An aspartate sits on a loop near the C-terminus of a bacterial multi-ubiquitin domain-containing protein, offering its charged side chain to any hydrogen-bond donor within reach. That protein, possibly just one domain of it, is our target, and the binder is a 120-residue nanobody. All structures and binding outcomes here are computed, not measured.

The target sequence: MAGPNGRASPAGPNLEAEGGPKMTDTPTLTEERKRPPRTYTITVNEDTEVTLTEHKLTGAEIKAATIDAGAPIQPDFVLSKVLPNGKQRIVPDDKQIHVEDGDEFWAVPGDDNS

The starting nanobody: QVQLQESGGGLVQPGGSLRLSCAASGSTSSTFGMGWYRQTPGNQRELVATITSSGSTYYADSLKGRFTISRENAENTVYLQMNSLKPEDTAIYYCKYMLLLTDEIFDQYWGQGTQVTVSS

Here is the predicted structure of the unmutated complex.
Amino acid sequence: MAGPNGRASPAGPNLEAEGGPKMTDTPTLTEERKRPPRTYTITVNEDTEVTLTEHKLTGAEIKAATIDAGAPIQPDFVLSKVLPNGKQRIVPDDKQIHVEDGDEFWAVPGDDNS
Amino acid sequence: QVQLQESGGGLVQPGGSLRLSCAASGSTSSTFGMGWYRQTPGNQRELVATITSSGSTYYADSLKGRFTISRENAENTVYLQMNSLKPEDTAIYYCKYMLLLTDEIFDQYWGQGTQVTVSS
Repeated sequence: MAGPNGRASPAGPNLEAEGGPKMTDTPTLTEERKRPPRTYTITVNEDTEVTLTEHKLTGAEIKAATIDAGAPIQPDFVLSKVLPNGKQRIVPDDKQIHVEDGDEFWAVPGDDNS
Repeated sequence: QVQLQESGGGLVQPGGSLRLSCAASGSTSSTFGMGWYRQTPGNQRELVATITSSGSTYYADSLKGRFTISRENAENTVYLQMNSLKPEDTAIYYCKYMLLLTDEIFDQYWGQGTQVTVSS
């Protein structure tokens, strides 16, 4: 079963959008070698790095991955994402968002965390 | 704009007690919650305790039973009562205030930190 990284196998060979001669032209480079699976590293509560293999996750999935990474949070904590302006946006349990390397989140107790 | 004023830190012997306080002033019309974090040199800040606007509390597991967070009604002031202090509780303690701006966006404010030192 092709996971997220397999999205490109048949149709868009993730493996494959290649161009450029390579090496010859210049040096080297490069084609098509097998790459490791794409991962995304996020930080939760400043003290927990979470390595994710999916680009798109719900708030509940991010919290579950954070718990699996060893953070002392609970599923009913309120997850939020730190925005470029320094404010935070709440990520509901059922809302999918895209994650990128370096994204920062907080998961803290709250009164309204659905 | 929110301003935080922390107080109550200092030097105390093992077994002693301290009460930290943190008062939020300025535009504090709707709080999401307040809390205390602590940091030792070379480490990230770690959660000590939080209290929500409804009064629900949460404590880091290793500190449960020795520390109590509370809030004053009608004011944005939070307290941390720290009992049975041990040398490993030595840290800078930071107050955090979370101001709810909309139903989905909030600001987070940190105090400047107050030093707690537990040493004989």

Residues are numbered sequentially along each chain, not by an antibody scheme. The aspartate is the target's Asp111, which faces the binder's CDR2 loop. CDR1 lies over the target's Val78 and Val108, CDR3 runs along the target strand from Lys87 to Ile90, and the framework meets the target's Glu46, Asp47 and Trp106. Each candidate is built from, and compared with, the best design so far, which we call the reference.

We begin with S53G+E104D. The binder's Ser53, in CDR2, hydrogen-bonds to the target's Asp111 through both backbone and side chain, while Glu104 in CDR3 pairs backbone to backbone with the target's Ile90. Relative to the reference, the edits make a better predicted binder, and both are carried forward. Gly53 and Asp104 keep the backbone bonds, so the serine hydroxyl looks dispensable. The contacts do not explain the gain, and neither edit can take the credit alone.

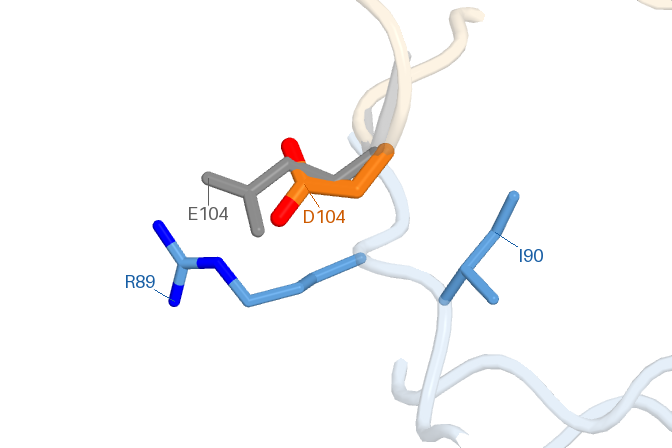
E104D beside the target's Arg89 and Ile90, with the old side chain gray, the new one orange and target residues blue. Here and below, any dashes link polar atoms that lie close in one sampled model; the text follows the consensus of the predictions, so the two can differ.

Next comes S56R, at a CDR2 serine that only grazes the target's Asp111. If we introduce it, predicted binding holds about steady, and the reference stays. Arg56 forms a salt bridge with the target's Asp76 and a hydrogen bond to the backbone of its Gly110. These may only repay the cost of taking a long, flexible, charged side chain out of water.

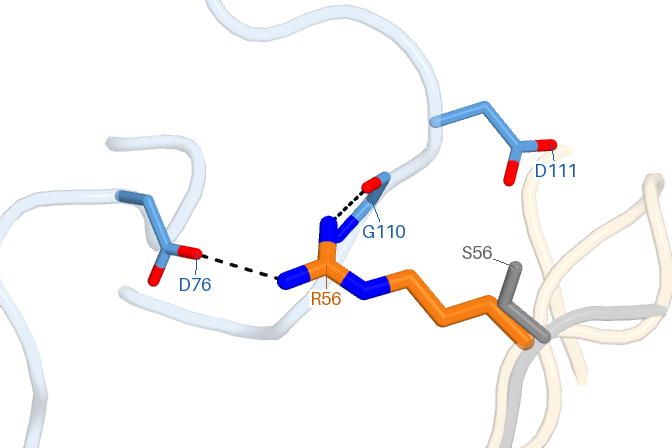
S56R with the target's Asp76, Gly110 and Asp111.

F32L+T52V+G53L+S54I puts aliphatic side chains into CDR1 and CDR2. The binder's Phe32 rests on the target's Val78, Thr52 lies against its Gly110, and Thr52, Gly53 and Ser54 all hydrogen-bond to its Asp111. This candidate shows a loss of predicted affinity and is dropped. Leu32 and Leu53 find no lasting contact, and Val52 and Ile54 merely lean on the aspartate. Surrounding a carboxylate with hydrocarbon in place of donors is probably costly, though losing the Phe32 ring may matter too.

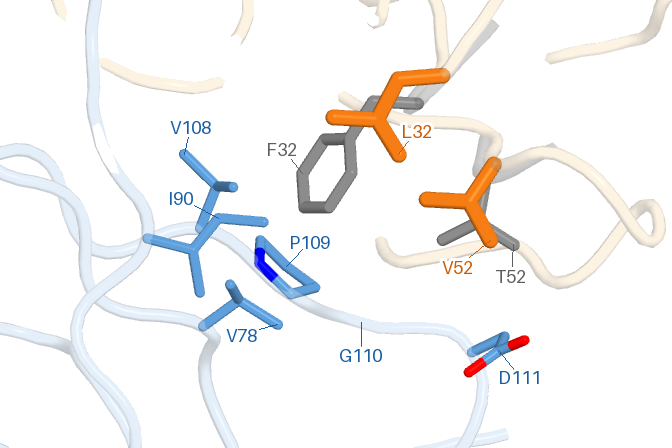
T52V and F32L with the target's Val78, Val108, Pro109, Gly110 and Asp111.

In G53S+L101Q, the edited residues are Gly53, whose backbone bonds to the target's Asp111, and Leu101 in CDR3, which lies against the target's Lys87. Predicted binding deteriorates sharply, so the reference stands. Ser53 and Gln101 hardly reach those partners. Leucine may suit the hydrocarbon stem of the lysine better than a polar amide does, but the restored serine could share the blame.

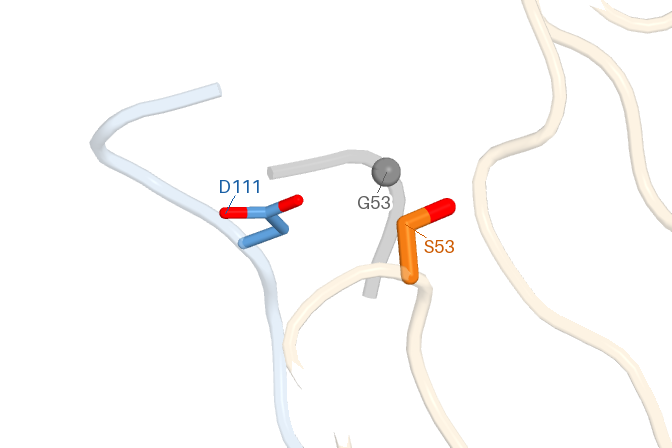
G53S beside the target's Asp111.

G53N+Y58K changes the same glycine along with the binder's Tyr58, a CDR2 residue that rests on the target's Phe77 and Pro109. The variant's predicted affinity falls steeply, and it is set aside. Asn53 keeps the backbone bond, Lys58 still touches both ring-shaped neighbors, and the binder's Asp104 even gains a salt bridge to the target's Arg89. The contacts give no clear cause, although a charge is plausibly a poor match for that nonpolar patch.

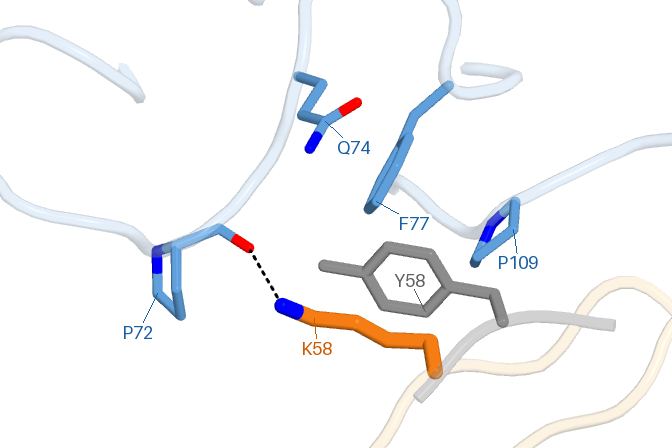
Y58K with the target's Pro72, Gln74, Phe77 and Pro109.

Y58Q alters that tyrosine over the target's Phe77 and Pro109 by itself. In the modelled complex it is an affinity-reducing change, and Tyr58 stays. Gln58 reaches the same residues, and the binder's Thr52 now touches Pro109 as well. The likely difference is the kind of contact, since a polar amide gains less than a hydrophobic group from covering phenylalanine and proline.

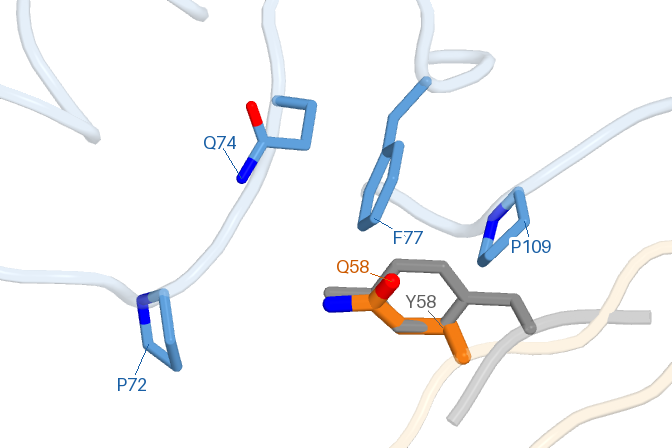
Y58Q with the target's Pro72, Gln74, Phe77 and Pro109.

G33N adds a side chain at a CDR1 glycine that has no regular contact with the target. It makes the nanobody a better predicted binder and joins the reference. Asn33 lies against the target's Val108 and hydrogen-bonds to the backbone of its Pro109. The binder's Thr52, Met98 and Phe106 also gain contacts with the target's Pro109, Val108 and Val78, respectively. The amide seems to fill a gap and satisfy a backbone carbonyl, helping its neighbors settle.

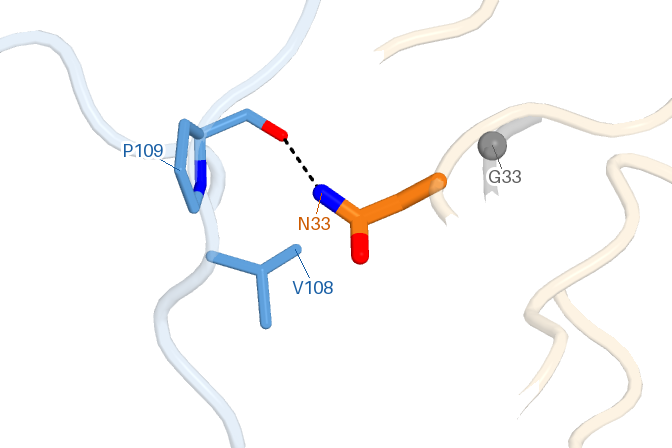
G33N with the target's Val108 and Pro109.

N33I swaps that asparagine, with its hold on the target's Val108 and Pro109, for a hydrophobic residue of similar size. With it we see looser predicted binding, so Asn33 remains. Ile33 only skims the target's Val108, Pro109 and Gly110. The binder's Leu47 and Thr50 move onto Pro109, but Thr52 leaves it, and Phe32 loses the target's Val78 and Gly110. Bulk alone appears insufficient: the hydrogen bond, the asparagine's shape, or both, seem to matter.

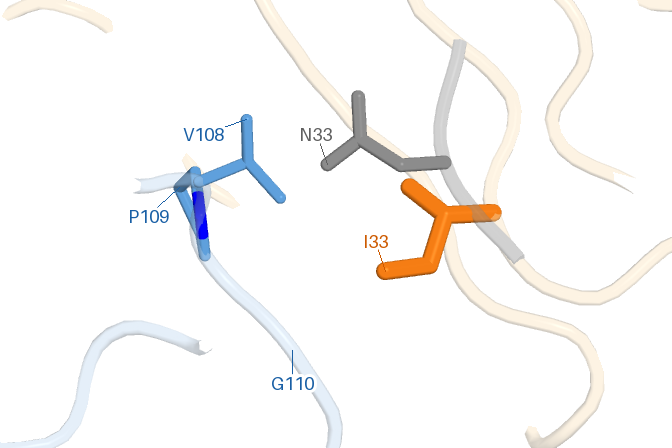
N33I with the target's Val108, Pro109 and Gly110.

T31I+S54G+F106L+D107Q spans all three CDRs. The binder's Thr31 has no settled partner, and Ser54 bonds to the target's Asp111 through backbone and side chain. Its Phe106 touches the target's Val78, Ser80, Gln88 and Ile90 while pairing with the Gln88 backbone, and Asp107 forms a salt bridge to the target's Lys87. The candidate shows a gain in predicted affinity and becomes the reference.

Ile31 still has no partner, Gly54 keeps the backbone bond, Leu106 retains the backbone pairing and the Ile90 contact, and Gln107 lies against Lys87. The binder's Thr50 reaches the target's Pro109, while Asn33 loses the target's Val108 and Gln108 loses a bond to the target's Gln88. With so much given up, the contacts cannot account for the gain, and no single edit is isolated.

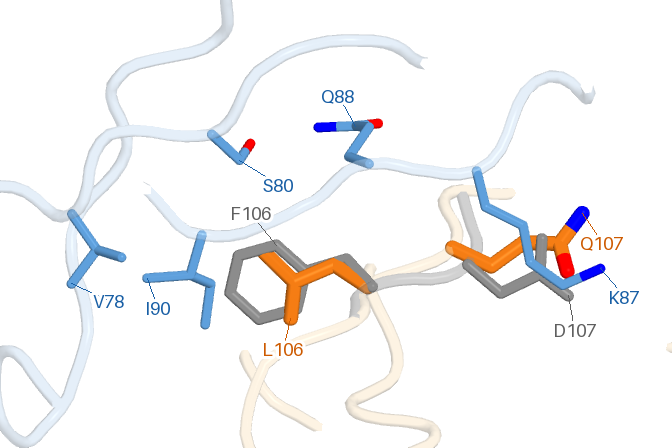
F106L and D107Q with the target's Val78, Ser80, Lys87, Gln88 and Ile90.

Y58L returns to the binder's tyrosine, which now touches the target's Gln74, Phe77 and Pro109. Predicted binding is essentially unchanged, and the reference is kept. Leu58 gives up Gln74 but covers the other two, while the binder's Asn33 regains the target's Val108 and Thr50 slips off Pro109. Set beside the glutamine result on an earlier reference, this suggests that hydrophobic character matters more here than aromaticity.

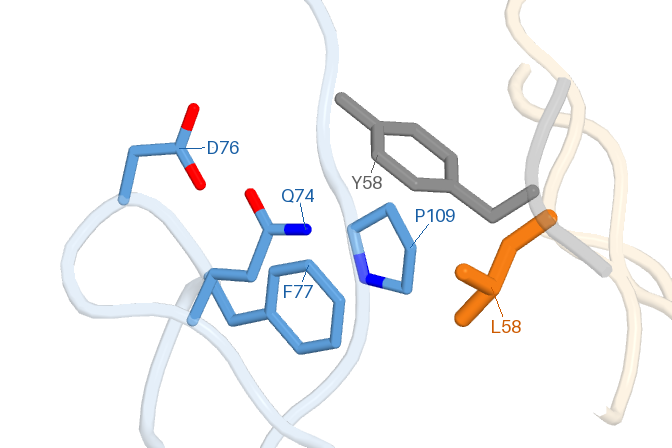
Y58L with the target's Gln74, Asp76, Phe77 and Pro109.

S30N+M34T+M98L+Q107E changes two CDR1 residues that lack stable contacts, plus Met98 and Gln107 in CDR3, which touch the target's Val108 and Lys87, respectively. Predicted affinity is maintained, and the edits are not adopted. Asn30 and Thr34 stay out of the interface, Leu98 only brushes the target's Gln88 and Val108, and Glu107 restores a salt bridge to Lys87. Either that bridge is worth little or the looser fit at position 98 offsets it.

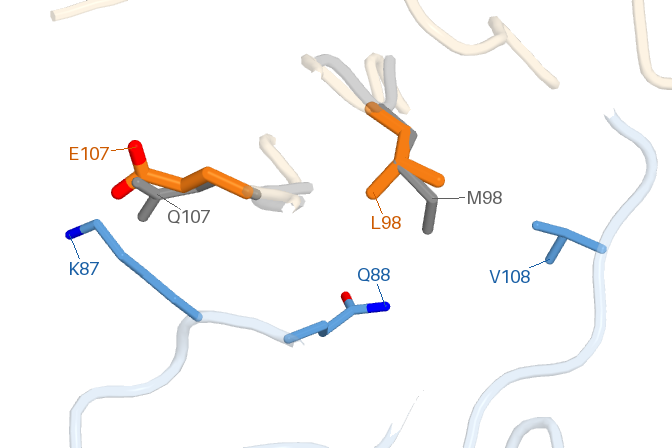
M98L and Q107E with the target's Lys87, Gln88 and Val108.

G54E+S56M concerns two CDR2 residues beside the target's Asp111: Gly54 bonds to it through the backbone, and Ser56 just grazes it. In the modelled complex the pair is affinity-neutral, leaving the reference in place. Met56 remains peripheral, and Glu54 keeps the backbone bond while bringing its own negative charge close to the aspartate. That this is tolerated suggests the backbone does the main work at position 54.

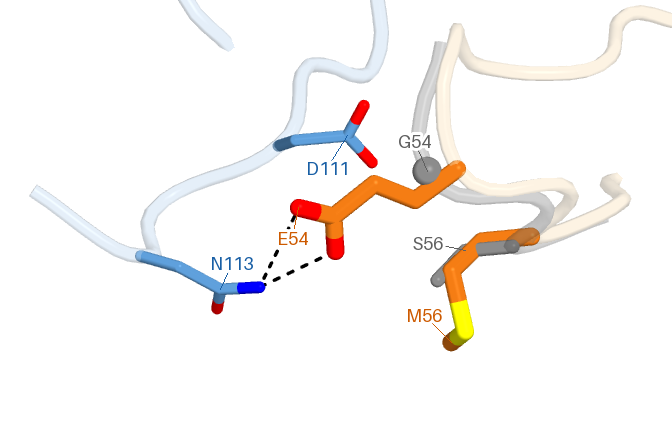
G54E and S56M with the target's Asp111 and Asn113.

S56L+Y58V replaces the same marginal serine and the tyrosine covering the target's Gln74, Phe77 and Pro109. The result is a roughly equivalent predicted binder, so nothing is carried forward. Leu56 makes only glancing contact with the target's Pro109 and Gly110, while Val58 holds on to Phe77 and Pro109. Even a small hydrophobic side chain seems able to serve this patch.

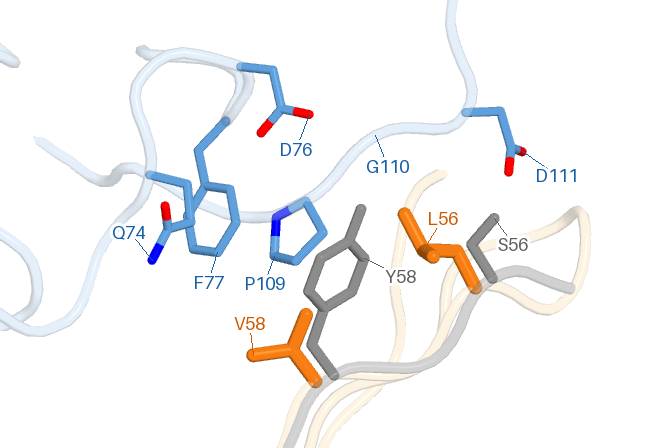
Y58V and S56L with the target's Gln74, Asp76, Phe77, Pro109, Gly110 and Asp111.

G54R+Y58L+I105T+L106S combines those CDR2 positions 54 and 58, facing the target's Asp111 and its Phe77 patch, with two in CDR3. The binder's Ile105 lies against the target's Lys87 and Arg89, and Leu106 touches its Ile90 and pairs with its Gln88. Here we see looser predicted binding, and the candidate is dropped.

Arg54 keeps the backbone bond without forming a salt bridge, and Leu58 behaves as before. Thr105 loses Arg89, while Ser106 keeps its contacts and adds a hydrogen bond to Gln88. Elsewhere, new contacts with the target's Gln88, Trp106 and Val108 accompany losses at its Pro109 and Gly110. Since Y58L alone is neutral, reduced hydrophobic cover in CDR3 is a reasonable suspect, though Arg54 cannot be cleared.

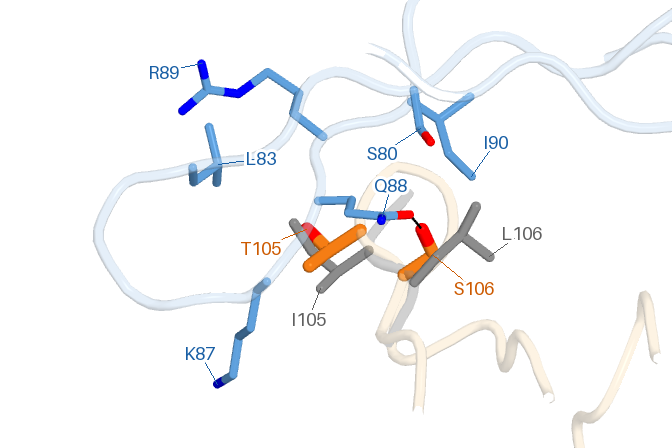
L106S and I105T with the target's Ser80, Leu83, Lys87, Gln88, Arg89 and Ile90.

T28I+M34T+S56R+D104E takes in two CDR1 residues with no consistent contact, Ser56 at the fringe of the target's Asp111, and Asp104, paired with the backbone of the target's Ile90. It shows no real change in predicted affinity, and the reference holds. Ile28 and Thr34 remain uninvolved, Arg56 again reaches the target's Asp76 and Gly110, and Glu104 keeps the pairing. Either acid appears acceptable at position 104, as one would expect for a backbone contact.

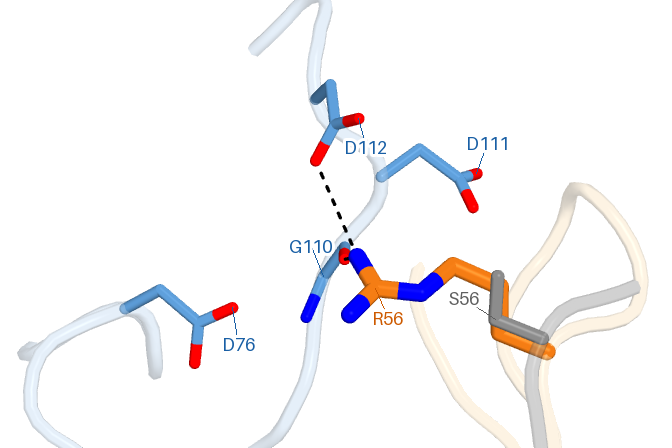
S56R with the target's Asp76, Gly110, Asp111 and Asp112.

D103S removes a charge from a CDR3 residue that only brushes the target's Ile90. Predicted binding stays about level, and Asp103 is retained. Ser103 is just as peripheral, which probably explains the indifference.

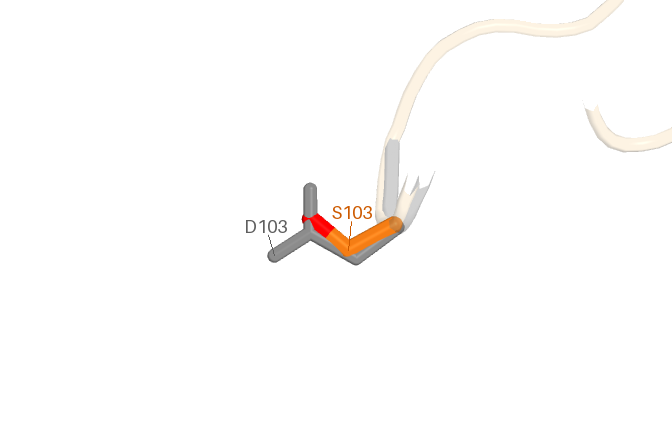
D103S, with no target residue close enough to be drawn.

The best design overall is the one produced by T31I+S54G+F106L+D107Q, which also carries S53G+E104D and G33N. It is predicted to bind far better than the starting nanobody, with a confidently modelled interface.

Its sequence: QVQLQESGGGLVQPGGSLRLSCAASGSTSSIFNMGWYRQTPGNQRELVATITGGGSTYYADSLKGRFTISRENAENTVYLQMNSLKPEDTAIYYCKYMLLLTDDILQQYWGQGTQVTVSS

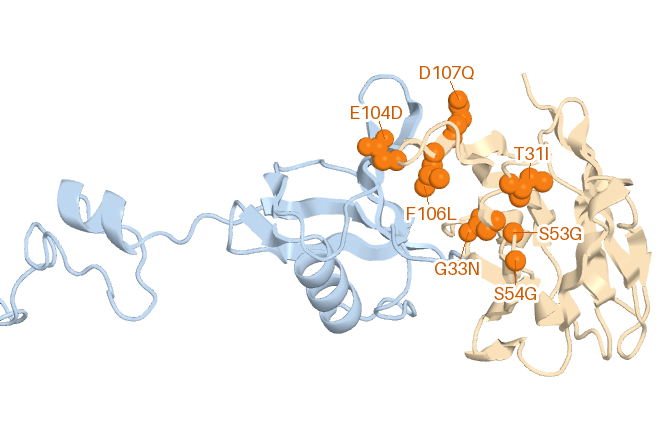
The whole final complex, with the target pale blue, the binder pale orange and side chains that differ from the start as orange spheres.

So what does this target want? Along its loop from Pro109 to Asp111, the predictions favor well-placed hydrogen-bond donors: asparagine at binder position 33 for the Pro109 backbone, and Thr52 and the backbone of position 54 for Asp111. They favor keeping Gly53, since every candidate that replaces it does worse, though always alongside other edits. Its nonpolar patches appear to want hydrophobic partners, with Phe32 over the target's Val78 and Val108, and tyrosine, leucine or valine at position 58 over its Phe77 and Pro109.

Along the target strand from Lys87 to Ile90, the favored design pairs backbones through binder positions 104 and 106 and supplies hydrophobic cover from Leu101, Ile105 and Leu106. Its framework keeps Tyr37 and Trp110 against the target's Trp106, and Arg45 against the target's Glu46, although no candidate tests these. Binder positions 56 and 103 look permissive, and none of the candidates that add a salt bridge comes out ahead. The predictions argue against isoleucine at position 33, glutamine or lysine at position 58 and, more tentatively, against ringing Asp111 with hydrocarbon or making the hydrophobic CDR3 residues polar.